Shaping a minibinder against an ESAT-6-like protein

The surface this binder covers runs along two helical stretches and the loop that joins them. It mixes aliphatic and aromatic side chains, including two tryptophans, with polar groups that can form hydrogen bonds. It belongs to an ESAT-6-like protein from Eubacteriales.

Target sequence: MNIKVDLTQLGETIKVYDTAVNDIKTAFSDLDSAINTLKSTDWKSGASRQYFSTYDDSWKQNMIRQQEILEHLKSCLEYARTEYEAVYGKVNTLGQNI

The binder is a helical protein of 93 residues that meets this surface with helices 1 and 4.

Starting sequence: DNKLQQFKDSAKMLRGLNKEFDDVDDDEKKKLKKIIDEMIKVLDKLIKNPDDPKAKKEAVKEIKKLLKKAKKLKGKIAVALVAHFKLMIVMLN

In silico complex, binder last:
């Protein structure tokens, strides 16, 4: 069995998730900034209020939930890696004593 | 799925705001409307096959072309549109 391959694949998967989480956070932060800049423009018409209300009450909340889900999944993968590394360390130590 | 519909709905709302936006001239409003209409067409096509990797690749490619055009526009609606669709590309990754 390729234990070393499994740990490498897990590490690479965690990096992919970490990159995705950070990219989503950055892109969402940029979007939120663009919307706040748009809010600062002199247009307080009914159409603009409906857009900003929809963003704040629905769109933004859904994106926050998505980020929370991705962060949770990343944490689960990090926990799994810690457990695998503890087992791999014990197996590797026994192999070295042979 | 529901995320693609949310991006489409946001584009439709920005198109409505663009009609009311007076901080840019009519030529810029016309250009942005065309870009939004094309982005909605790309999303309509992708919504029909949302899990097809080929459809996702084609949609990302088309949205990137439209974003290049939108980035040349200076209005705040164009900036918000670019930010919305950059986020969509990241989430389609």
């Amino acid at each position: 069995m390729n234990i070393k391959v499994d740990l490498t694949q897990l590490g690479e998967t965690i990096k992919v998730y970490d990159t995705a989480v950070n990219d989503i956070k950055t892109a969402f932060s940029d979007l939120d900034s663009a919307i706040n800049t748009l809010k600062s423009t002199d247009w307080k018409s009914g159409a603009s209020r409906q857009y900003f209300s929809t963003y704040d009450d629905s769109w933004k909340q859904n994106m926050i939930r998505q980020q929370e889900i991705l962060e949770h999944l990343k944490s689960c993968l990090e926990y799994a890696r810690t457990e695998y590394e503890a087992v791999y360390g014990k197996v590797n130590t026994l192999g070295q004593n042979i | 799925d529901n995320k693609l519909q949310q991006f489409k709905d946001s584009a439709k709302m920005l198109r409505g705001l663009n009609k009311e936006f007076d901080d840019v001239d009519d030529d810029e409003k016309k250009k942005l409307k065309k870009i939004i209409d094309e982005m909605i067409k790309v999303l309509d096509k992708l919504i029909k096959n949302p899990d097809d990797p080929k459809a996702k690749k084609e949609a990302v490619k088309e949205i990137k072309k439209l974003l290049k055009k939108a980035k040349k526009l200076k209005g705040k609606i164009a900036v918000a549109l670019v930010a919305h669709f950059k986020l969509m590309i990241v989430m389609l990754n």

All structures and outcomes here are computed, and none has been checked by experiment. Each variant is built on the incumbent, the best design so far, and compared with it. Mutations are always in the binder, and target residues are identified as such.

1. What does N to L at position 2 do? N2, early in helix 1, has no steady contact with the target. Prediction: the modelled interface improves, and this variant becomes the incumbent. L2 finds no steady partner either, but S10 gains a hydrogen bond to target Y51 and E20 settles against target W43. Leucine suits a helix better than asparagine, so the benefit may be indirect.

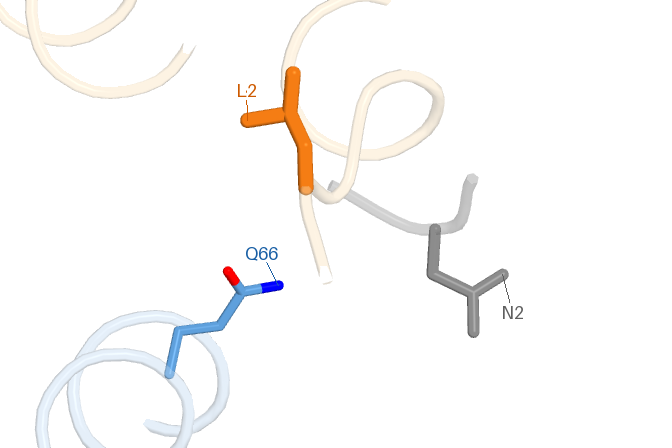
N to L at position 2 near target Q66, with the old binder laid onto the new pose, the old side chain gray, the new one orange and the target blue. Throughout, dashed lines are the polar contacts of just the one model drawn; the discussion ignores those that don't recur across predictions.

2. What follows from G to A at position 16? This helix 1 glycine has no lasting target contact. Prediction: computed binding is essentially unchanged, and the incumbent stays. A16 does not engage the target either. Target W59 gains D9 as a partner but loses contacts with Q6, F7 and L87, a reshuffle with no evident net benefit.

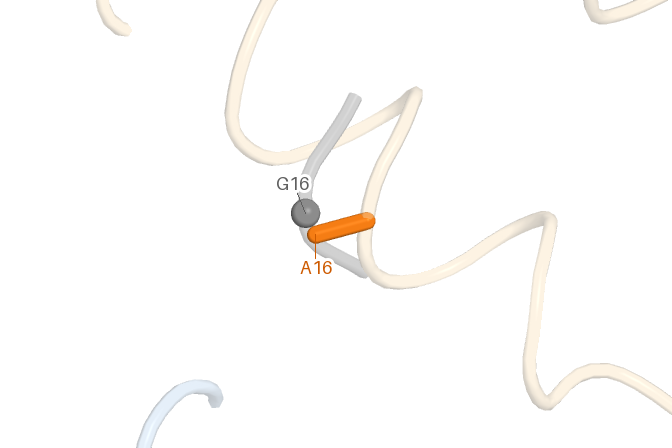
G to A at position 16, with no target residue close enough to be drawn.

3. How do Q to Y at position 6, K to V at 86 and V to T at 90 fare together? Q6 lies against target W59 and N62, with a backbone hydrogen bond to the former. On helix 4, K86 grazes target A27 and V90 meets target D23 and I24. Prediction: the combination is severely damaging, and the binder cannot be placed reliably. Tyrosine may crowd its site, or threonine may be too polar, but the effects cannot be separated.

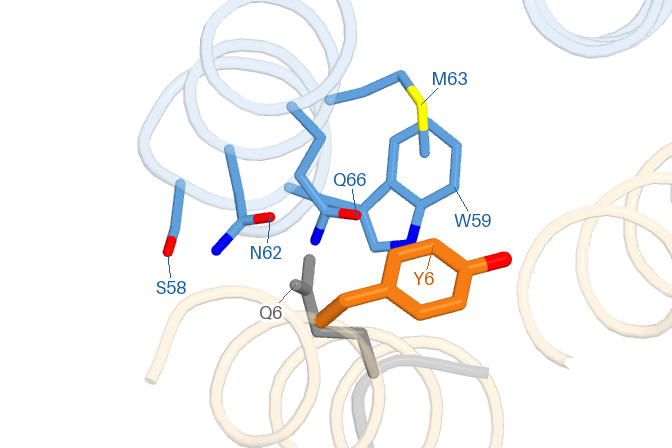
Q to Y at position 6, with target W59, N62 and Q66.

4. What about D to L at position 1, E to A at 20 and M to D at 91? The terminal D1 makes a backbone hydrogen bond to target Q66. E20 on helix 1 touches target W43 and hydrogen bonds to target S45, while M91 on helix 4 rests on target I24 and M63. Prediction: the variant scores far below the incumbent, with no dependable bound arrangement. Losing the glutamate's hydrogen bond and putting a charge against hydrophobic residues are both plausible causes.

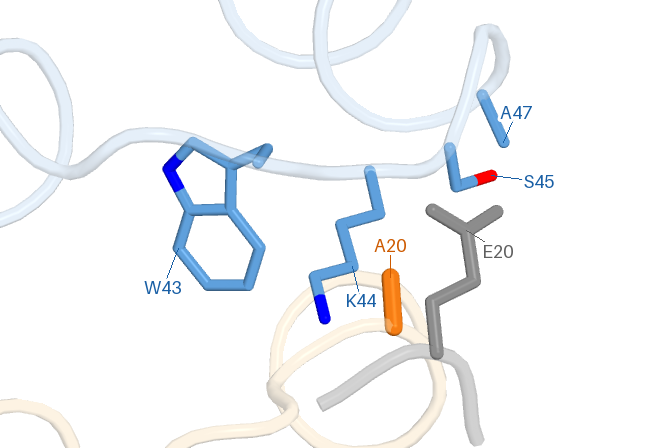
E to A at position 20, beside target W43, S45 and A47.

5. What happens with S to N at position 10, M to F at 13 and A to Y at 80? On helix 1, S10 hydrogen bonds to target Y51 and touches target W59, and M13 lies on target Y51 and T54. A80 on helix 4 brushes target A34 and L38. Prediction: the modelled interface deteriorates sharply, leaving the binder's placement uncertain. All three side chains grow, so crowding is a reasonable guess.

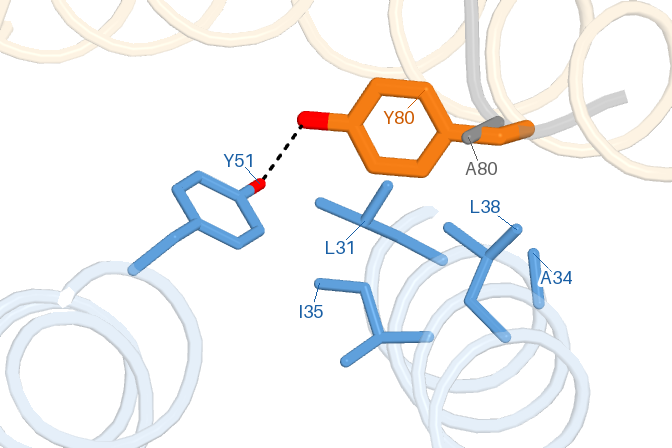
A to Y at position 80, with target L31, A34, I35 and L38.

6. What comes of Q to N at position 6, I to K at 77 and A to K at 83? Q6 contacts target W59 and N62. On helix 4, I77 only skims target L38 and W43, and A83 touches target L31. Prediction: the set is advantageous, and all three mutations are carried forward. N6 keeps both neighbors and hydrogen bonds to target Q66, K77 lies against target W43, and K83 reaches target D30 as well as L31. L2 now engages target N62 and R65, although F7, S10 and L17 lose contacts. Lysine's long hydrocarbon stem may cover hydrophobic surface, with the charge of K83 complementing target D30, but no single mutation can claim the gain.

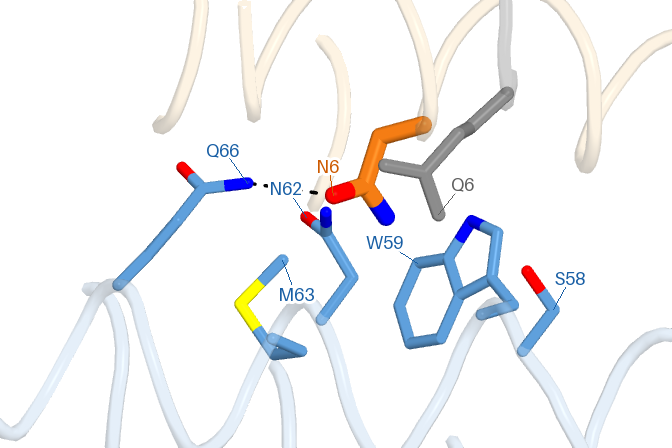
Q to N at position 6, with target W59, N62 and Q66.

7. How does the design respond to H to R at position 84? H84, on helix 4, sits against target L31. Prediction: computed binding goes down steeply, and no trustworthy complex emerges. This mutation acts alone, which suggests that a long, charged side chain fits poorly against this hydrophobic part of the target.

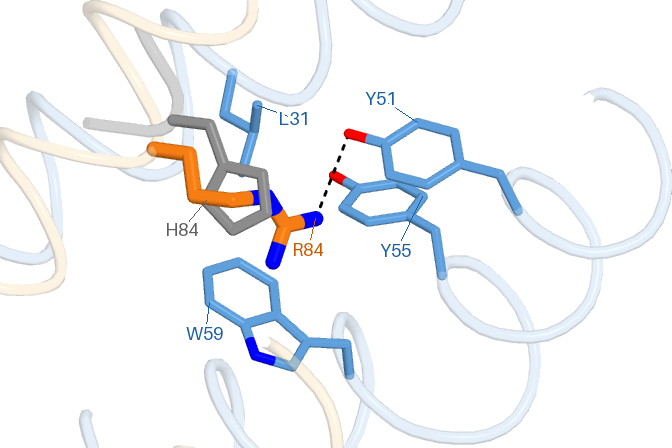
H to R at position 84, with target L31, Y51, Y55 and W59.

8. What is the effect of S to V at position 10, K to W at 83 and M to W at 91? S10 hydrogen bonds to target W59, K83 covers target D30 and L31, and M91 touches target M63. Prediction: the variant is strongly disfavored by the calculation, which cannot position it with confidence. Valine lacks serine's hydroxyl and the tryptophans may be too bulky, though their shares of the loss are unknown.

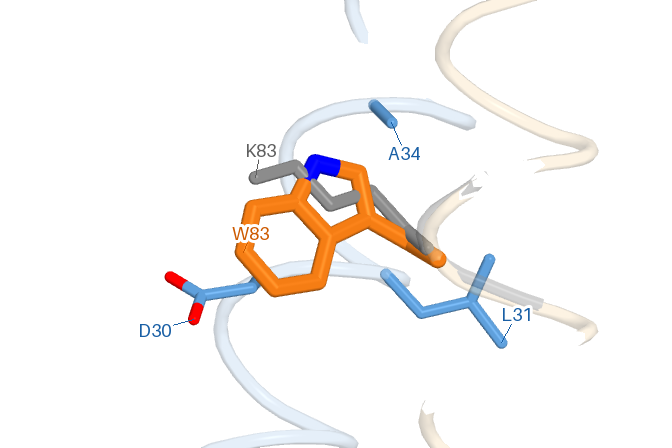
K to W at position 83, beside target D30, L31 and A34.

9. What does K to P at position 83 change? The lysine rests on target D30 and L31 from within helix 4. Prediction: the variant scores below the incumbent. P83 keeps both contacts and L87 gains target I24, but D9 parts from target S58 and K19 loses its hydrogen bond to target Q50. Proline cannot donate a backbone hydrogen bond, so it may distort the helix and shift the fit.

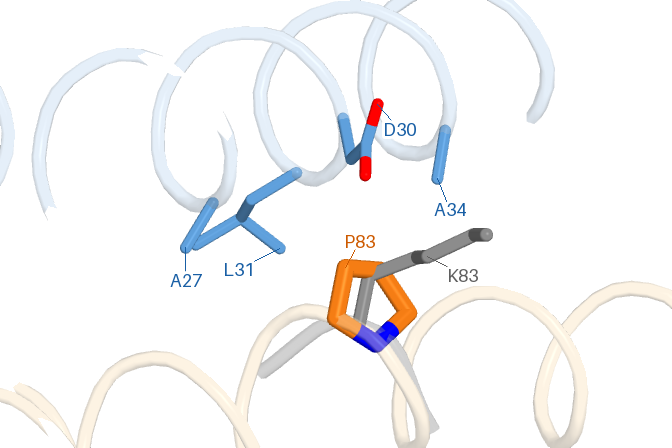
K to P at position 83, with target A27, D30, L31 and A34.

10. How does G to A at position 16 fare in the present incumbent? G16 now lies just within reach of target A47 and Q50. Prediction: computed binding goes up, and the mutation is kept. A16 nestles against target Q50 and Y51. N6 gains a hydrogen bond to the backbone of target W59, while K12 lets go of target Q50. The same mutation makes no difference in variant 2, so the changes adopted since probably bring the added methyl group close enough to matter.

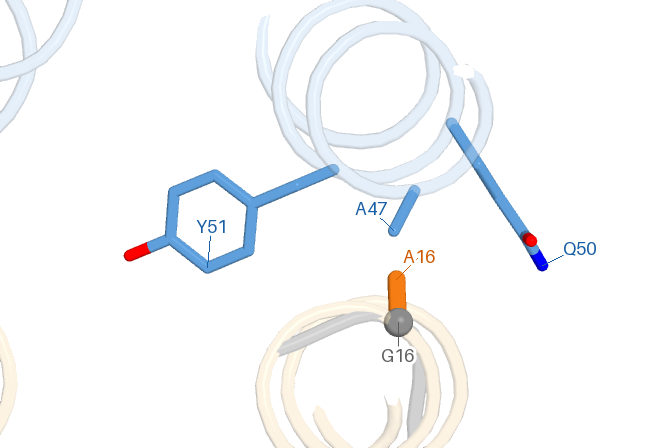
G to A at position 16, with target A47, Q50 and Y51.

11. What about K to M at position 3, E to K at 58 and V to A at 90? K3 on helix 1 grazes target Q66, E58 on helix 3 has no steady target contact, and V90 meets target D23 and I24. Prediction: the mutations are tolerated without gain, so they are not kept. M3 and K58 remain peripheral, and A90 retains target I24. These positions appear to have some latitude.

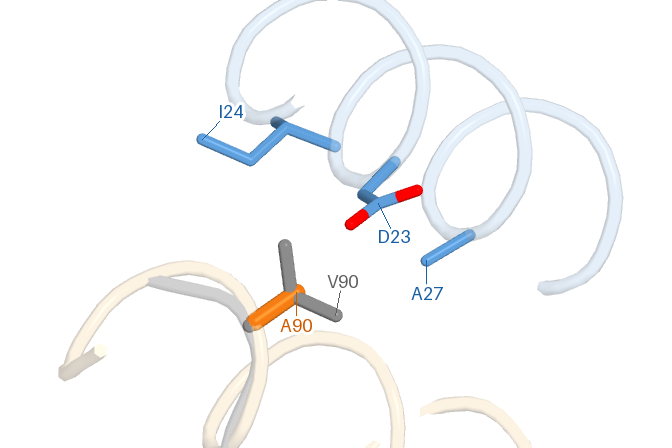
V to A at position 90, with target D23, I24 and A27.

12. What results from K to P at position 76? K76, on helix 4, leans on target T37. Prediction: the variant scores about level with the incumbent, which stays. P76 contacts target L38 and T41 instead. Proline is generally easier to accommodate near the start of a helix, which may explain the contrast with position 83.

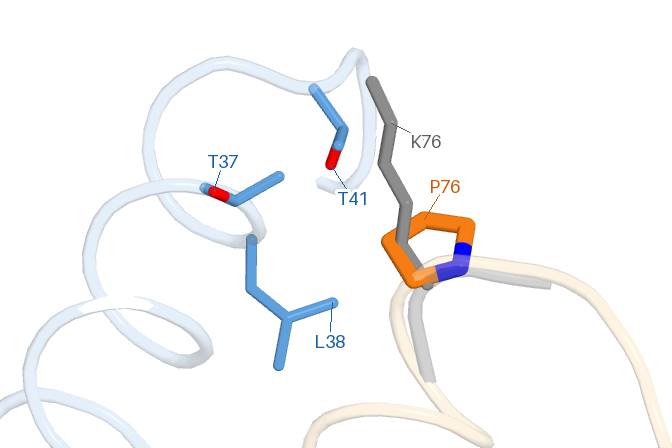
K to P at position 76, with target T37, L38 and T41.

13. How do K to M at position 3, L to V at 87 and V to A at 90 combine? K3 skims target Q66, L87 on helix 4 spans target A27, F28, W59 and M63, and V90 touches target D23 and I24. Prediction: computed binding holds roughly steady, and the incumbent remains. V87 contacts target A27, L31 and W59, while M3 and A90 keep the old partners. N6 loses its bond to the backbone of target W59. Smaller hydrophobic residues seem able to serve this patch.

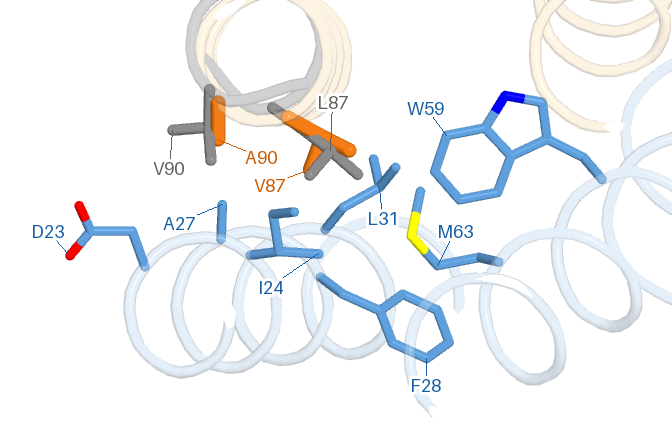
L to V at position 87 and V to A at 90, with target I24, A27, L31 and W59.

14. What does K to G at position 77 do? K77 lies across target L38 and W43. Prediction: the modelled interface deteriorates. G77 keeps only a glancing contact with target L38, although K76 picks up target T41. The likely cost is lost cover over target W43, perhaps compounded by glycine loosening the helix.

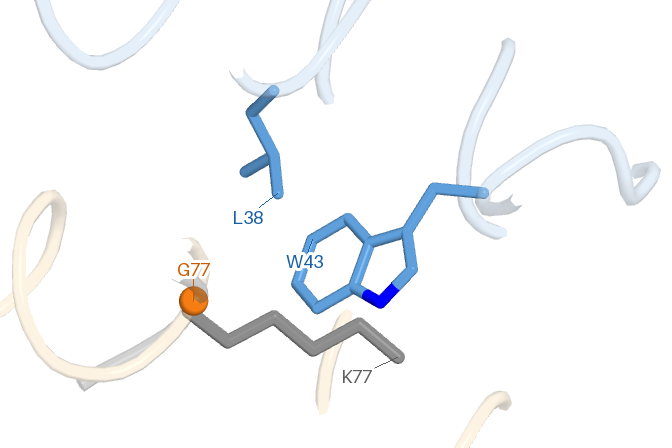
K to G at position 77, with target L38 and W43.

15. What follows from K to I at position 12? K12, on helix 1, touches target T54. Prediction: the mutation is tolerated but brings no advantage and is not adopted. I12 reaches target Q50 as well as T54. Both are polar, so extra hydrophobic contact may be worth little here.

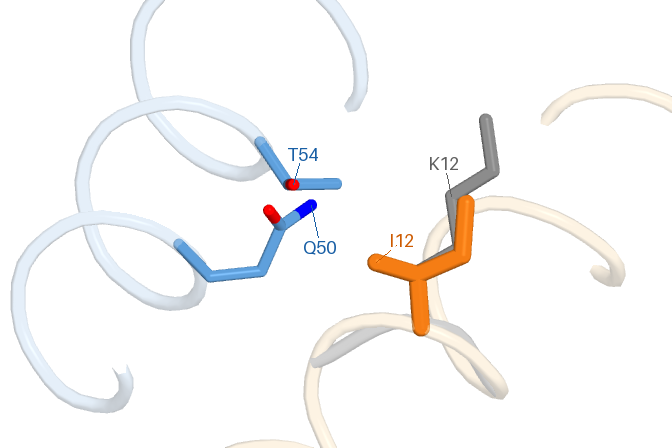
K to I at position 12, with target Q50 and T54.

16. What happens with M to E at position 13? M13 sits among target Y51, T54, Y55 and W59. Prediction: the mutation is highly damaging, and the model finds no convincing way to seat the binder. Glutamate probably brings a charge into a largely aromatic site that suits the flexible, nonpolar methionine.

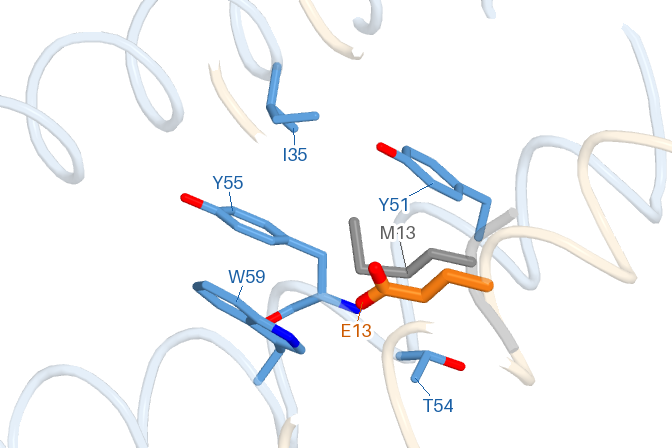
M to E at position 13, with target Y51, T54, Y55 and W59.

17. What comes of L to A at position 2, M to F at 13 and E to R at 20? L2 contacts target N62, R65 and Q66, and M13 occupies its aromatic site. E20 hydrogen bonds to target W43 and S45 and touches target A47. Prediction: the variant scores far below the incumbent, with no reliable binding geometry. Alanine may give up packing, phenylalanine may be too rigid, and arginine cannot accept hydrogen bonds as glutamate does. Any of these could contribute.

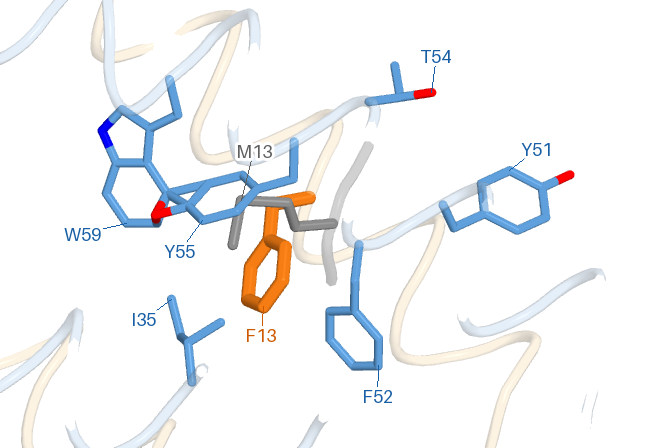
M to F at position 13, with target Y51, F52, Y55 and W59.

The best design overall is variant 10, whose predicted binding is far above that of the start and whose interface is modelled with confidence. It carries N to L at position 2, Q to N at 6, G to A at 16, I to K at 77 and A to K at 83.

Final sequence: DLKLQNFKDSAKMLRALNKEFDDVDDDEKKKLKKIIDEMIKVLDKLIKNPDDPKAKKEAVKEIKKLLKKAKKLKGKKAVALVKHFKLMIVMLN

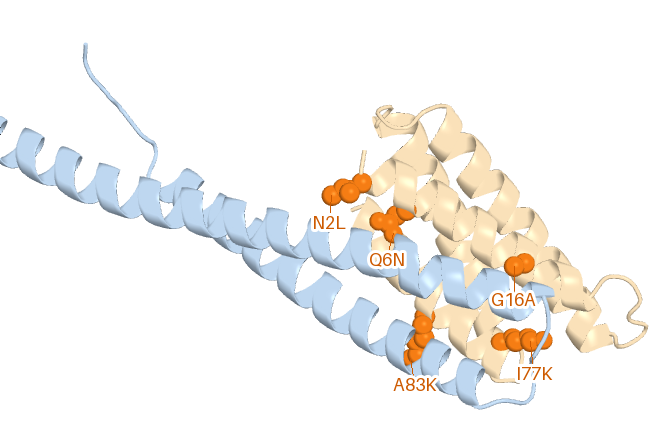
The whole final complex, with the target pale blue, the binder pale orange and the side chains that differ from the start as orange spheres.

On helix 1, the predictions favor a flexible, nonpolar M13 among target Y51, Y55 and W59, with a small A16 and hydrophobic L17 nearby. Polar residues flank them: N6, D9 and S10 form hydrogen bonds around target W59, and E20 bonds to the target loop at W43 and S45. Leucine is preferred to asparagine at position 2.

On helix 4, they favor long side chains at 77 and 83, where lysines cover target W43 and the target's D30 and L31. Alanine at 80, histidine at 84 and hydrophobic residues at 87, 90 and 91 complete the face, with room for smaller ones at 87 and 90.

The clearest things to avoid, by these calculations, are glutamate at 13, arginine at 84, glycine at 77 and proline at 83. New aromatic bulk at the interface and replacements for E20 or M91 also look unfavorable, though that evidence comes only from combined mutations.